# Fitting a helical minibinder to shikimate kinase

Oily side chains, charged groups and exposed loop backbone lie close together at this site on shikimate kinase from Coxiellaceae. The chemical problem is to cover the oily parts without leaving a buried polar group short of a partner. All structures and binding outcomes here come from prediction, and none is measured.

Target sequence: MKKNLTNIYLIGLMGAGKTSVGSQLAKLTKRILYDSDKEIEKRTGADIAWIFEMEGEAGFRRREREMIEALCKLDNIILATGGGVVLDEKNRQQISETGVVIYLTASIDTQLKRIGQKGEMRRPLFIKNNSKEKLQQLNEIRKPLYQAMADLVYPTDDLNPRQLATQILVDIKQTYSDL

Starting binder, 65 residues: SREEEFREFLKNFKRFLRLFREFEKFLERKAKKNKGYKLTKKELNLLYFFMEHYEKYEKKYESFL

Here is the predicted structure of the unmutated complex.
Amino acid sequence: MKKNLTNIYLIGLMGAGKTSVGSQLAKLTKRILYDSDKEIEKRTGADIAWIFEMEGEAGFRRREREMIEALCKLDNIILATGGGVVLDEKNRQQISETGVVIYLTASIDTQLKRIGQKGEMRRPLFIKNNSKEKLQQLNEIRKPLYQAMADLVYPTDDLNPRQLATQILVDIKQTYSDL
Amino acid sequence: SREEEFREFLKNFKRFLRLFREFEKFLERKAKKNKGYKLTKKELNLLYFFMEHYEKYEKKYESFL
């Protein structure tokens, strides 16, 4: 590994707490927090829904790959990744080569609570009627990719984000600063 | 302004919900034609995309309140 492994990458499923833990990590380390989806919107000047409508999922994934490539060249950042970033092998390689990969997990029930607490009349009908079974199916497809990438794994169900961020930093120091 | 930002956000959120609803209708039609229809890998990935970004739009909506 030629580069300093000071980048911290947060991976995991929707509802796993990547942004809240990432914010606390950024505060504690005085590093900049990046969110890959927000950076795509910033670079394009367009909302994710507009990108999808005009270019489809394939266009979004192409822009995502380009953004991950650019962000991985930075040093000392914290990056909250979109859940689908792990689908692309180049993304997985670049992330693994340039930083510590933190996999945040949450139980199905916690994910459902975090996804479905607001916006009752705005909620898509399919999610409302089939959410647990469909979320389980989605989780099973993504889980092996997250597990294969992860350097460290943390459940977020009942943990305070600041306490978890502190523990993550302690564990990184113990794992990587010895050698 | 903040009010202009919120109106632009709502426009984008409505666009997103329309796209998600069209995908839901597609899945419902396939399920009607084939009892026990299982989503393909491609369809599951697209469903995940919509569910994940739905969460992000809801979170941003909360930030305007």

Every substitution is in the binder, whose two helices face the target. Each variant is compared with its parent, the best design so far.

## The second helix and its flanks

Q: Binder Leu44 rests on target Gln137, Met51 on target Met14 and Ile127, and Glu58 pairs with target Arg122, while Lys59 grazes target Thr19. What follows from Leu44Asn, Met51Glu, Glu58Arg and Lys59Pro?

A: The variant is far less likely to bind, by the model, and has no reliable pose. Plausible causes include a charge among oily residues, arginine facing arginine, and a proline disrupting the helix.

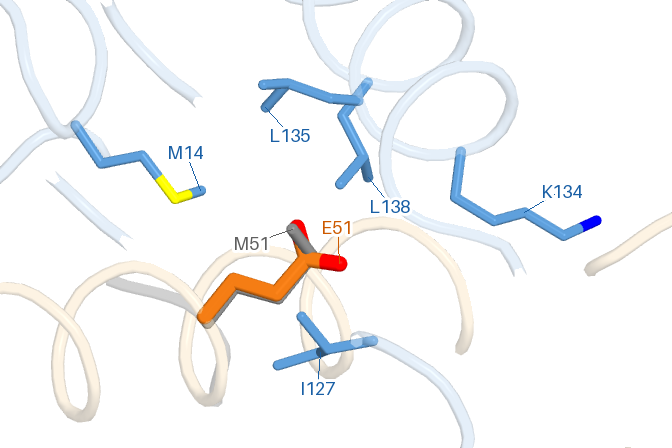
Met51Glu is overlaid on the parent's pose near target Met14, Ile127 and Leu138, with the old side chain gray, the new one orange and target residues blue. The close-ups each come from a single predicted structure, whose polar contacts are dashed; the description keeps to bonds found in a majority of the models.

Q: What about Leu19Ala, Tyr48Glu, Tyr54Phe and Tyr57Phe? Leu19 touches target Ala49 and Glu53, and Tyr48 lies against target Leu13, Met14, Leu138 and Arg142. Tyr54 hydrogen-bonds to the backbone of target Arg123, and Tyr57 to target Asp47 and the Ala49 backbone.

A: This set is expected to hurt badly, and no dependable complex emerges. Glutamate probably cannot fill the largely oily space around Tyr48, and phenylalanine lacks tyrosine's hydrogen-bonding hydroxyl.

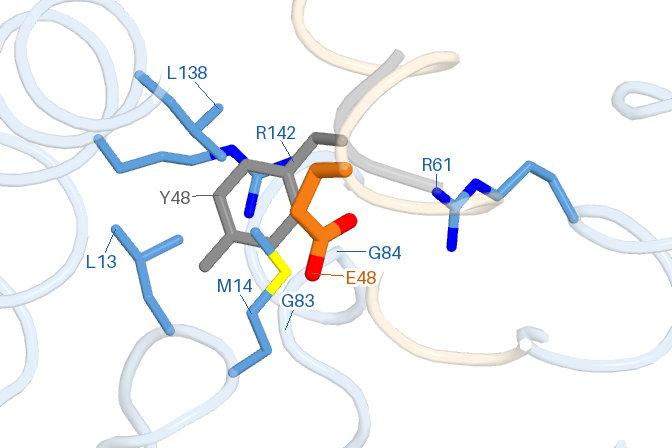
Tyr48Glu is shown with target Leu13, Met14, Leu138 and Arg142.

Q: Binder Phe20 and Glu24 meet the target loop around Pro124, Phe49 sits against target Ile48, Phe52 and Phe60, and Tyr57 bonds to target Asp47. How do Phe20Ile, Glu24Lys, Phe49Leu and Tyr57Pro fare?

A: They are far inferior by the score, and the binder's placement is uncertain. Three aromatic rings go at once and a proline enters a helix, so both packing and fold may suffer.

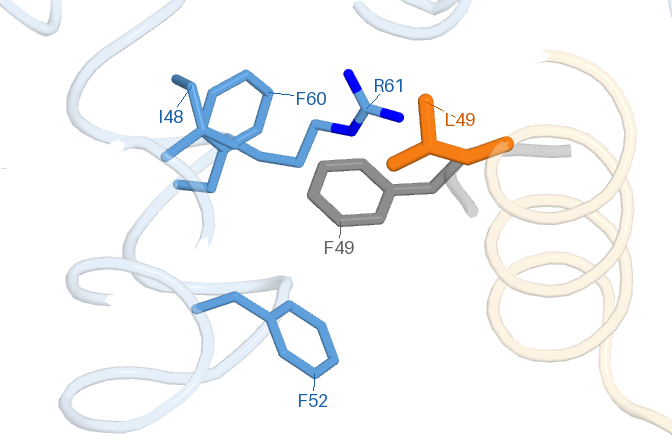
Phe49Leu is overlaid on the parent's pose beside target Ile48, Phe52 and Phe60.

Q: Binder Phe13, Tyr54 and Tyr61 all lean on target Arg122, and Glu55 bonds to the backbone of target Gly15. What do Phe13Leu, Tyr54Phe, Glu55Arg and Tyr61Leu do?

A: By the model, binding becomes much less likely. The binder takes a different pose, in which none of the four new residues holds a steady contact. Losing rings around the arginine or reversing the charge at 55 could be responsible.

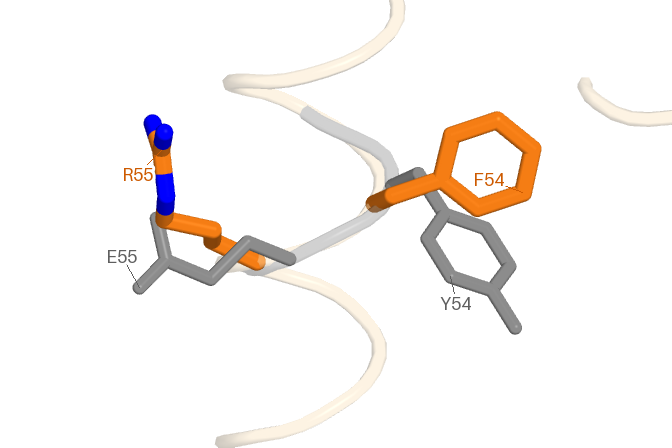
Tyr54Phe and Glu55Arg are shown with the parent laid onto the new pose and no target residue near enough to draw.

Q: Consider Leu17Gln, Leu44Val, Asn45His and Glu55Gln. Leu17 only brushes target Arg122 and Pro124, and Asn45 target Glu57, Leu87 and Arg142. Leu44 touches target Gln137, and Glu55 the Gly15 backbone. What happens?

A: The variant is superior by the score and becomes the parent, with all four substitutions. Val44 packs on target Leu138 and Ile141, His45 contacts target Leu87 and hydrogen-bonds to Arg142, and Gln55 reaches target Ile115. Gln17 merely grazes target Met121. Fuller coverage near target Arg142 may outweigh the loss of Tyr54's backbone bond and Glu58's salt bridge, though no single substitution can be credited.

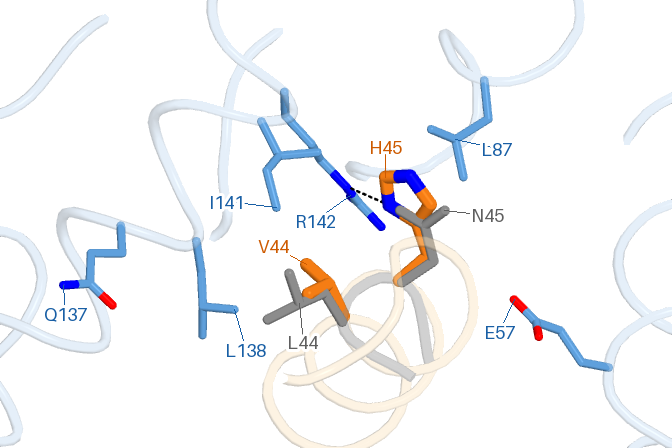
Asn45His and Leu44Val appear with target Leu87, Leu138, Ile141 and Arg142.

## The middle of the binding face

Q: Binder Asn12 touches target Asp47, Val44 target Leu138 and Ile141, and Leu47 target Phe126, while Tyr54 now only skims target Met121. What is the effect of Asn12Arg, Val44Met, Leu47Ile and Tyr54Trp?

A: They are expected to hurt severely, with no trustworthy pose. Three side chains grow, so crowding is possible, but the contacts do not identify a cause.

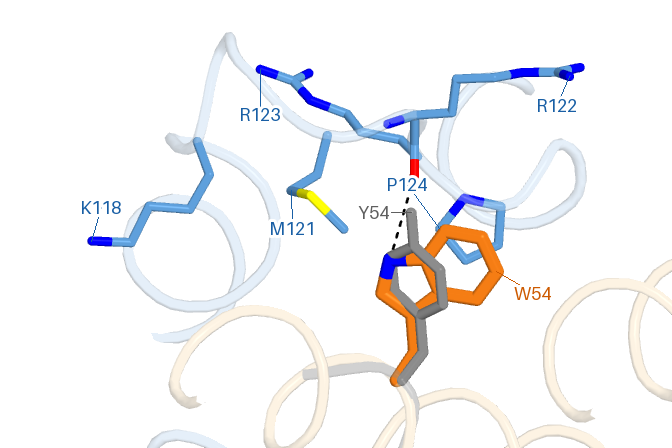
Tyr54Trp is shown near target Met121, Arg122 and Pro124.

Q: What comes of Leu19Phe, Phe49Trp, Met51Trp and His53Leu? Leu19 and Phe49 share target Phe52, Met51 lies on target Met14 and Ile127, and His53 hydrogen-bonds to target Asp37.

A: The model makes this variant far less likely to bind and cannot place it with confidence. Larger rings may overfill spaces already occupied, and leucine offers the aspartate no hydrogen bond.

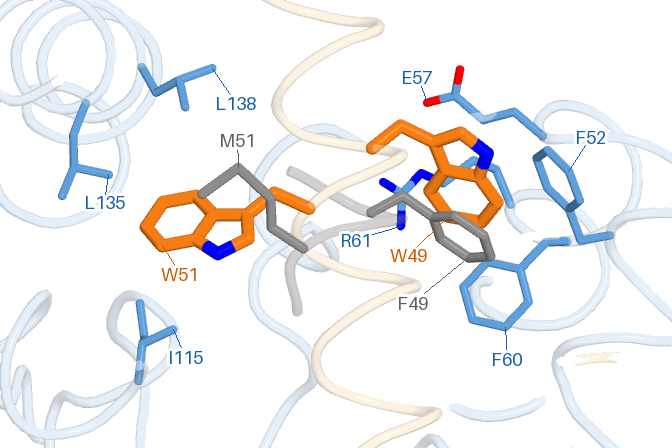
Met51Trp and Phe49Trp are drawn with target Phe52, Phe60, Ile115 and Leu138.

Q: Binder Glu24 touches target Pro124, Leu47 target Phe126, and Gln55 target Ile115. Tyr48 fills its niche and now bonds to target Asn139. How do Glu24Lys, Leu47Phe, Tyr48Trp and Gln55Glu compare?

A: By the score they are greatly inferior, and the pose is unresolved. Tryptophan is wider than tyrosine and has no hydroxyl, so it may fit poorly, particularly beside an enlarged residue 47.

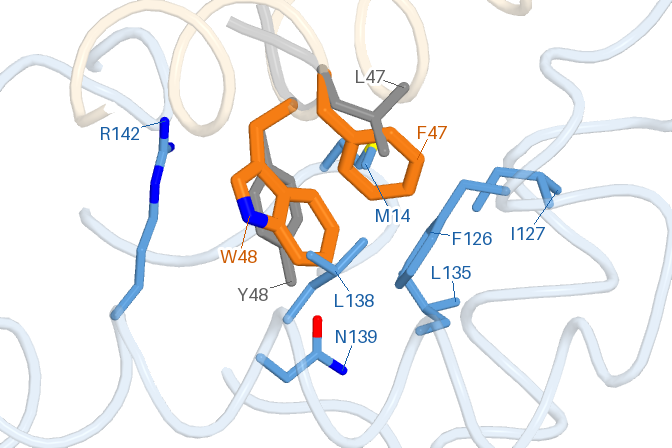
Tyr48Trp and Leu47Phe are overlaid on the parent's pose near target Met14, Phe126 and Asn139.

Q: Next come Asn12Lys, Leu19Val, His53Phe and Tyr54Met. Asn12 contacts target Asp47, Leu19 target Ala49, Phe52 and Glu53, His53 target Asp37 and Ile48, and Tyr54 the edge of target Met121. What results?

A: The set is expected to hurt greatly. Lys12 still touches target Asp47, Val19 loses target Ala49, and Met54 has no stable partner. Phe53 adds target Phe60 but cannot hydrogen-bond to Asp37. Binder Glu52 loses its salt bridge to target Lys18, and Tyr57 its bond to target Asp47. The added packing apparently does not repay these polar losses.

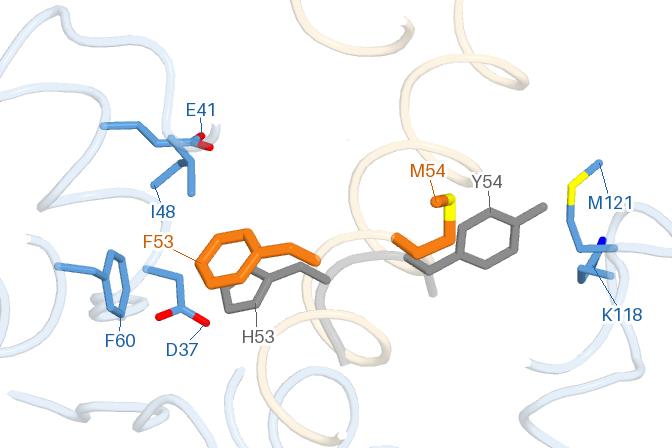
His53Phe and Tyr54Met appear with target Asp37, Ile48, Phe60 and Met121.

## The first helix and the target's Pro124 loop

Q: Binder Phe9 and Gly36 make no lasting target contact, Phe16 touches target Ala49, and Leu47 touches target Phe126. What do Phe9His, Phe16Leu, Gly36Asn and Leu47Thr bring?

A: This variant is more likely to bind, by the model, and all four substitutions pass into the new parent. Leu16 and Thr47 keep their predecessors' partners, while His9 and Asn36 stay out of contact. Elsewhere, Asn12 gains a hydrogen bond to target Asp47, Glu24 packs on target Leu125 and Tyr57 on target Ala49, although Leu19 loses some packing. Smaller side chains may let the helices settle, but the contacts explain the gain only partly.

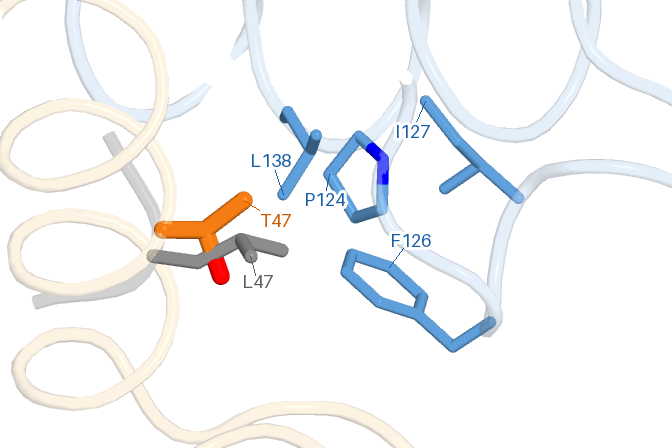
Leu47Thr is shown with target Pro124, Phe126, Ile127 and Leu138.

Q: Binder Asn12 bonds to target Asp47, Phe20 covers target Pro124, Glu24 bonds to the backbone of target Leu125, and Glu58 grazes target Gly119 and Glu120. How do Asn12Asp, Phe20Tyr, Glu24Asn and Glu58Asp perform?

A: The variant is inferior by the score. Tyr20 adds target Met121, Asn24 keeps the backbone bond, and Asp58 forms a salt bridge with target Arg122. Asp12, however, trades a hydrogen bond for a negative charge beside target Asp47, the likeliest reason for the decline.

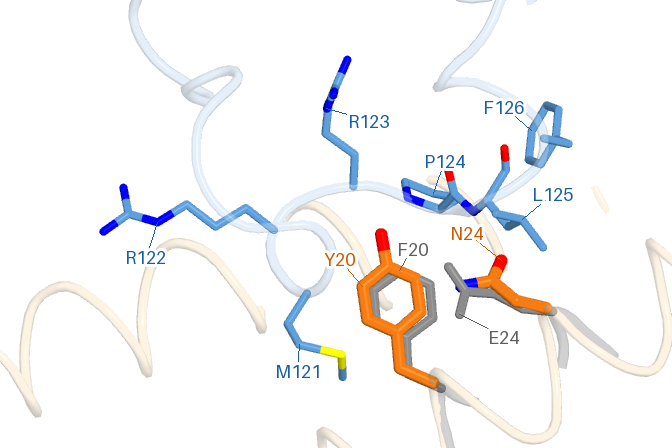
Glu24Asn and Phe20Tyr are drawn with target Met121, Pro124 and Leu125.

Q: What follows from Phe20Lys, Leu46Phe, Phe50Tyr and Glu58Ile? Phe20 rests on target Pro124, Leu46 on target Phe52 and Glu57, and Phe50 on target Phe52, while Glu58 hardly reaches the target.

A: Binding is much less likely, by the model, and no pose is convincing. Lysine is probably a poor cover for proline, and two enlarged neighbors may crowd target Phe52.

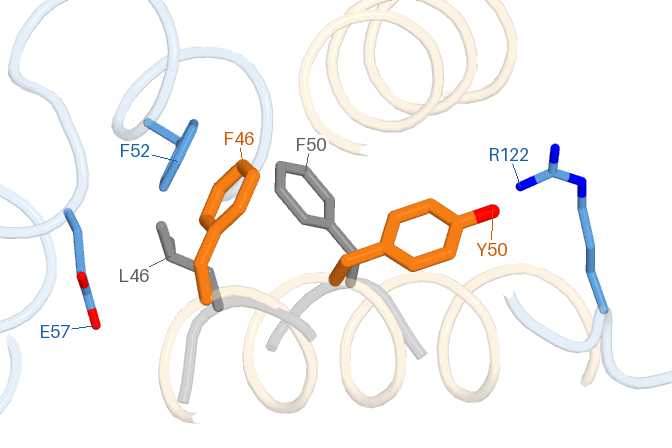
Leu46Phe and Phe50Tyr are overlaid on the parent's pose beside target Phe52 and Glu57.

## The floor of the site and its rim

Q: Binder Glu52 touches target Met14 and bonds to the Gly83 backbone, but lies near the like charge of target Asp37. Gln55 skims target Met14 and Gly15, and Phe20 and Leu46 pack as before. What do Phe20Val, Leu46Ala, Glu52Ala and Gln55Ile do?

A: They are expected to hurt a great deal. The pose shifts, with Val20 on target Pro124 and Phe126 and Ile55 on target Ile115 and Arg123. Ala46 leaves target Phe52, Ala52 retains only target Met14, and His45 loses its bond to target Arg142. Removing the repulsion seems insufficient to offset the lost anchors.

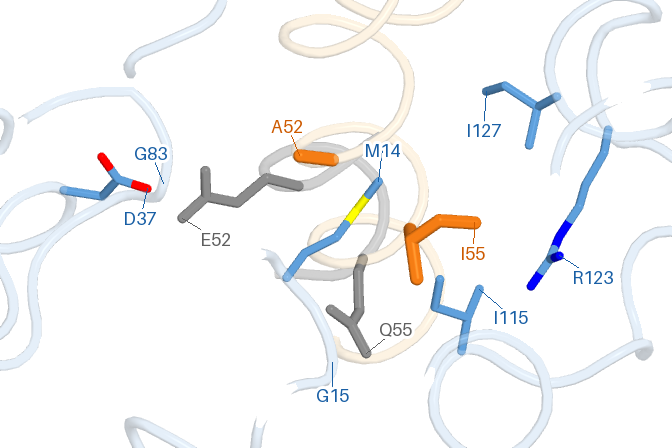
Glu52Ala and Gln55Ile appear with target Met14, Asp37, Gly83 and Ile115.

Q: Binder Glu24 bonds to target Leu125, Lys42 brushes target Glu57, Tyr48 holds its niche by target Leu13 and Asn139, and Met51 contacts target Met14 and Ile115. How do Glu24Gln, Lys42Glu, Tyr48Glu and Met51Gln fare?

A: The variant is far inferior by the score and lacks a credible pose. As in earlier variants, polar replacements at 48 and 51 probably strip the oily cover from target Met14.

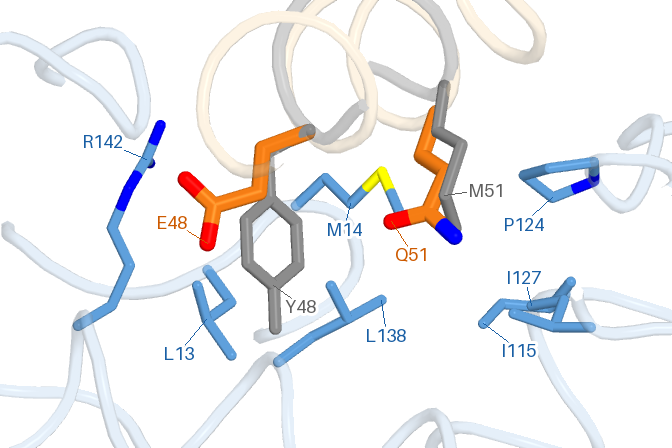
Tyr48Glu and Met51Gln are overlaid on the parent's pose near target Leu13, Met14 and Ile115.

Q: What about Arg18Met, Leu39Arg, Glu58Asn and Glu62Leu? Arg18 pairs with target Glu53 and Leu39 packs on target Phe126, while the two glutamates make little or no contact.

A: The model finds binding far less likely and settles on no firm arrangement. A lost salt bridge and a charge placed by target Phe126 are both reasonable suspects.

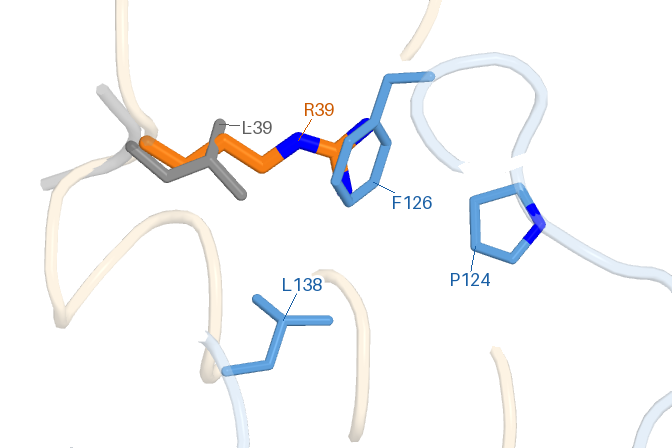
Leu39Arg is overlaid on the parent's pose near target Pro124, Phe126 and Leu138.

Q: Binder Asn12 bonds to target Asp47 and His45 to target Arg142, while Phe50 lies on target Phe52 and Tyr54 on target Arg122. What comes of Asn12His, His45Met, Phe50Trp and Tyr54Gln?

A: These are expected to hurt heavily. The binder shifts, moving His12 to target Trp50, Glu53 and Met54, and Met45 to target Glu57. Gln54 keeps target Arg122, but Trp50 has no steady contact and Arg18 loses its salt bridge. Giving up both hydrogen bonds may let the helices slide.

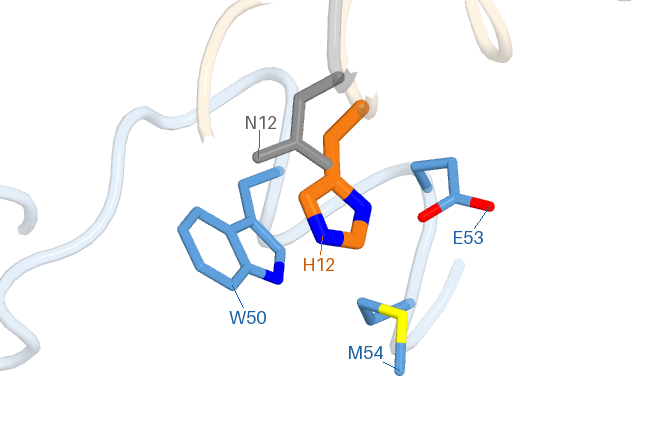
Asn12His is shown with target Trp50, Glu53 and Met54, with the parent laid onto the new pose.

Q: Binder Phe20 covers target Pro124, Arg21 has no regular partner, Leu46 meets target Phe52 and Glu57, and Gln55 grazes target Met14 and Gly15. How do Phe20His, Arg21Tyr, Leu46Trp and Gln55Lys compare?

A: By the score the variant is far inferior, with no well-defined pose. Tryptophan may be too large at 46, as phenylalanine may have been, and histidine is a more polar cover for the proline.

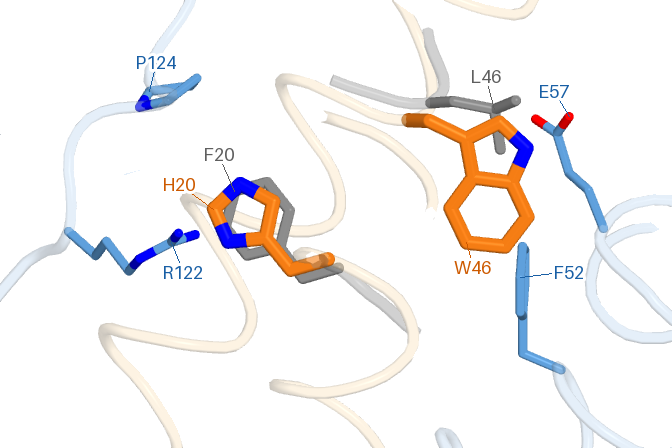
Leu46Trp and Phe20His are overlaid on the parent's pose near target Phe52, Glu57 and Pro124.

## What the target asks of a binder

The best design carries Phe9His, Phe16Leu, Leu17Gln, Gly36Asn, Leu44Val, Asn45His, Leu47Thr and Glu55Gln. It is far superior to the start by the score, and its interface is predicted with confidence.

Final sequence: SREEEFREHLKNFKRLQRLFREFEKFLERKAKKNKNYKLTKKEVHLTYFFMEHYQKYEKKYESFL

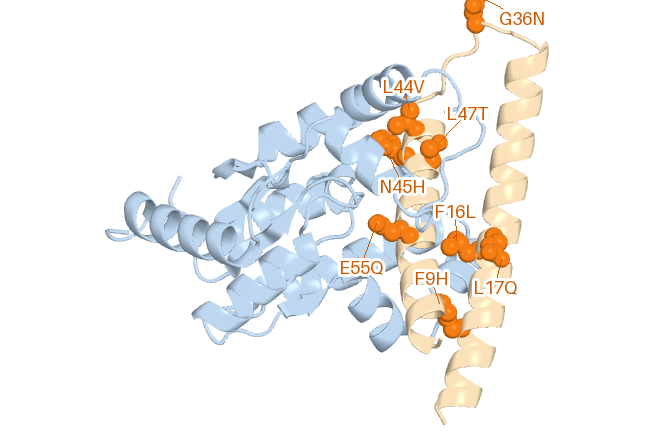
The final complex shows the target in pale blue and the binder in pale orange, with side chains that differ from the start as orange spheres.

Because substitutions came in groups, each positional preference is an inference. The predictions favor a closely fitted core on the binder's second helix: Tyr48 by target Leu13, Met14 and Asn139, Met51 on target Met14 and Ile115, and Leu46, Phe49 and Phe50 around target Phe52. Compact Val44 and Thr47 suit target Leu138 and Phe126 respectively, while Phe20 covers target Pro124 and Leu39 adds to the cover of Phe126.

Around that core, they favor matched polar partners: binder His45 for target Arg142, His53 and Lys56 for target Asp37, Glu52 for the target's Gly83 backbone, Asn12 and Tyr57 for target Asp47, and Arg15 and Arg18 for target Glu53. They weigh against bulkier rings in the core, charges on oily patches, an acid beside target Asp47, prolines in the second helix, and trading hydrogen bonds for extra packing.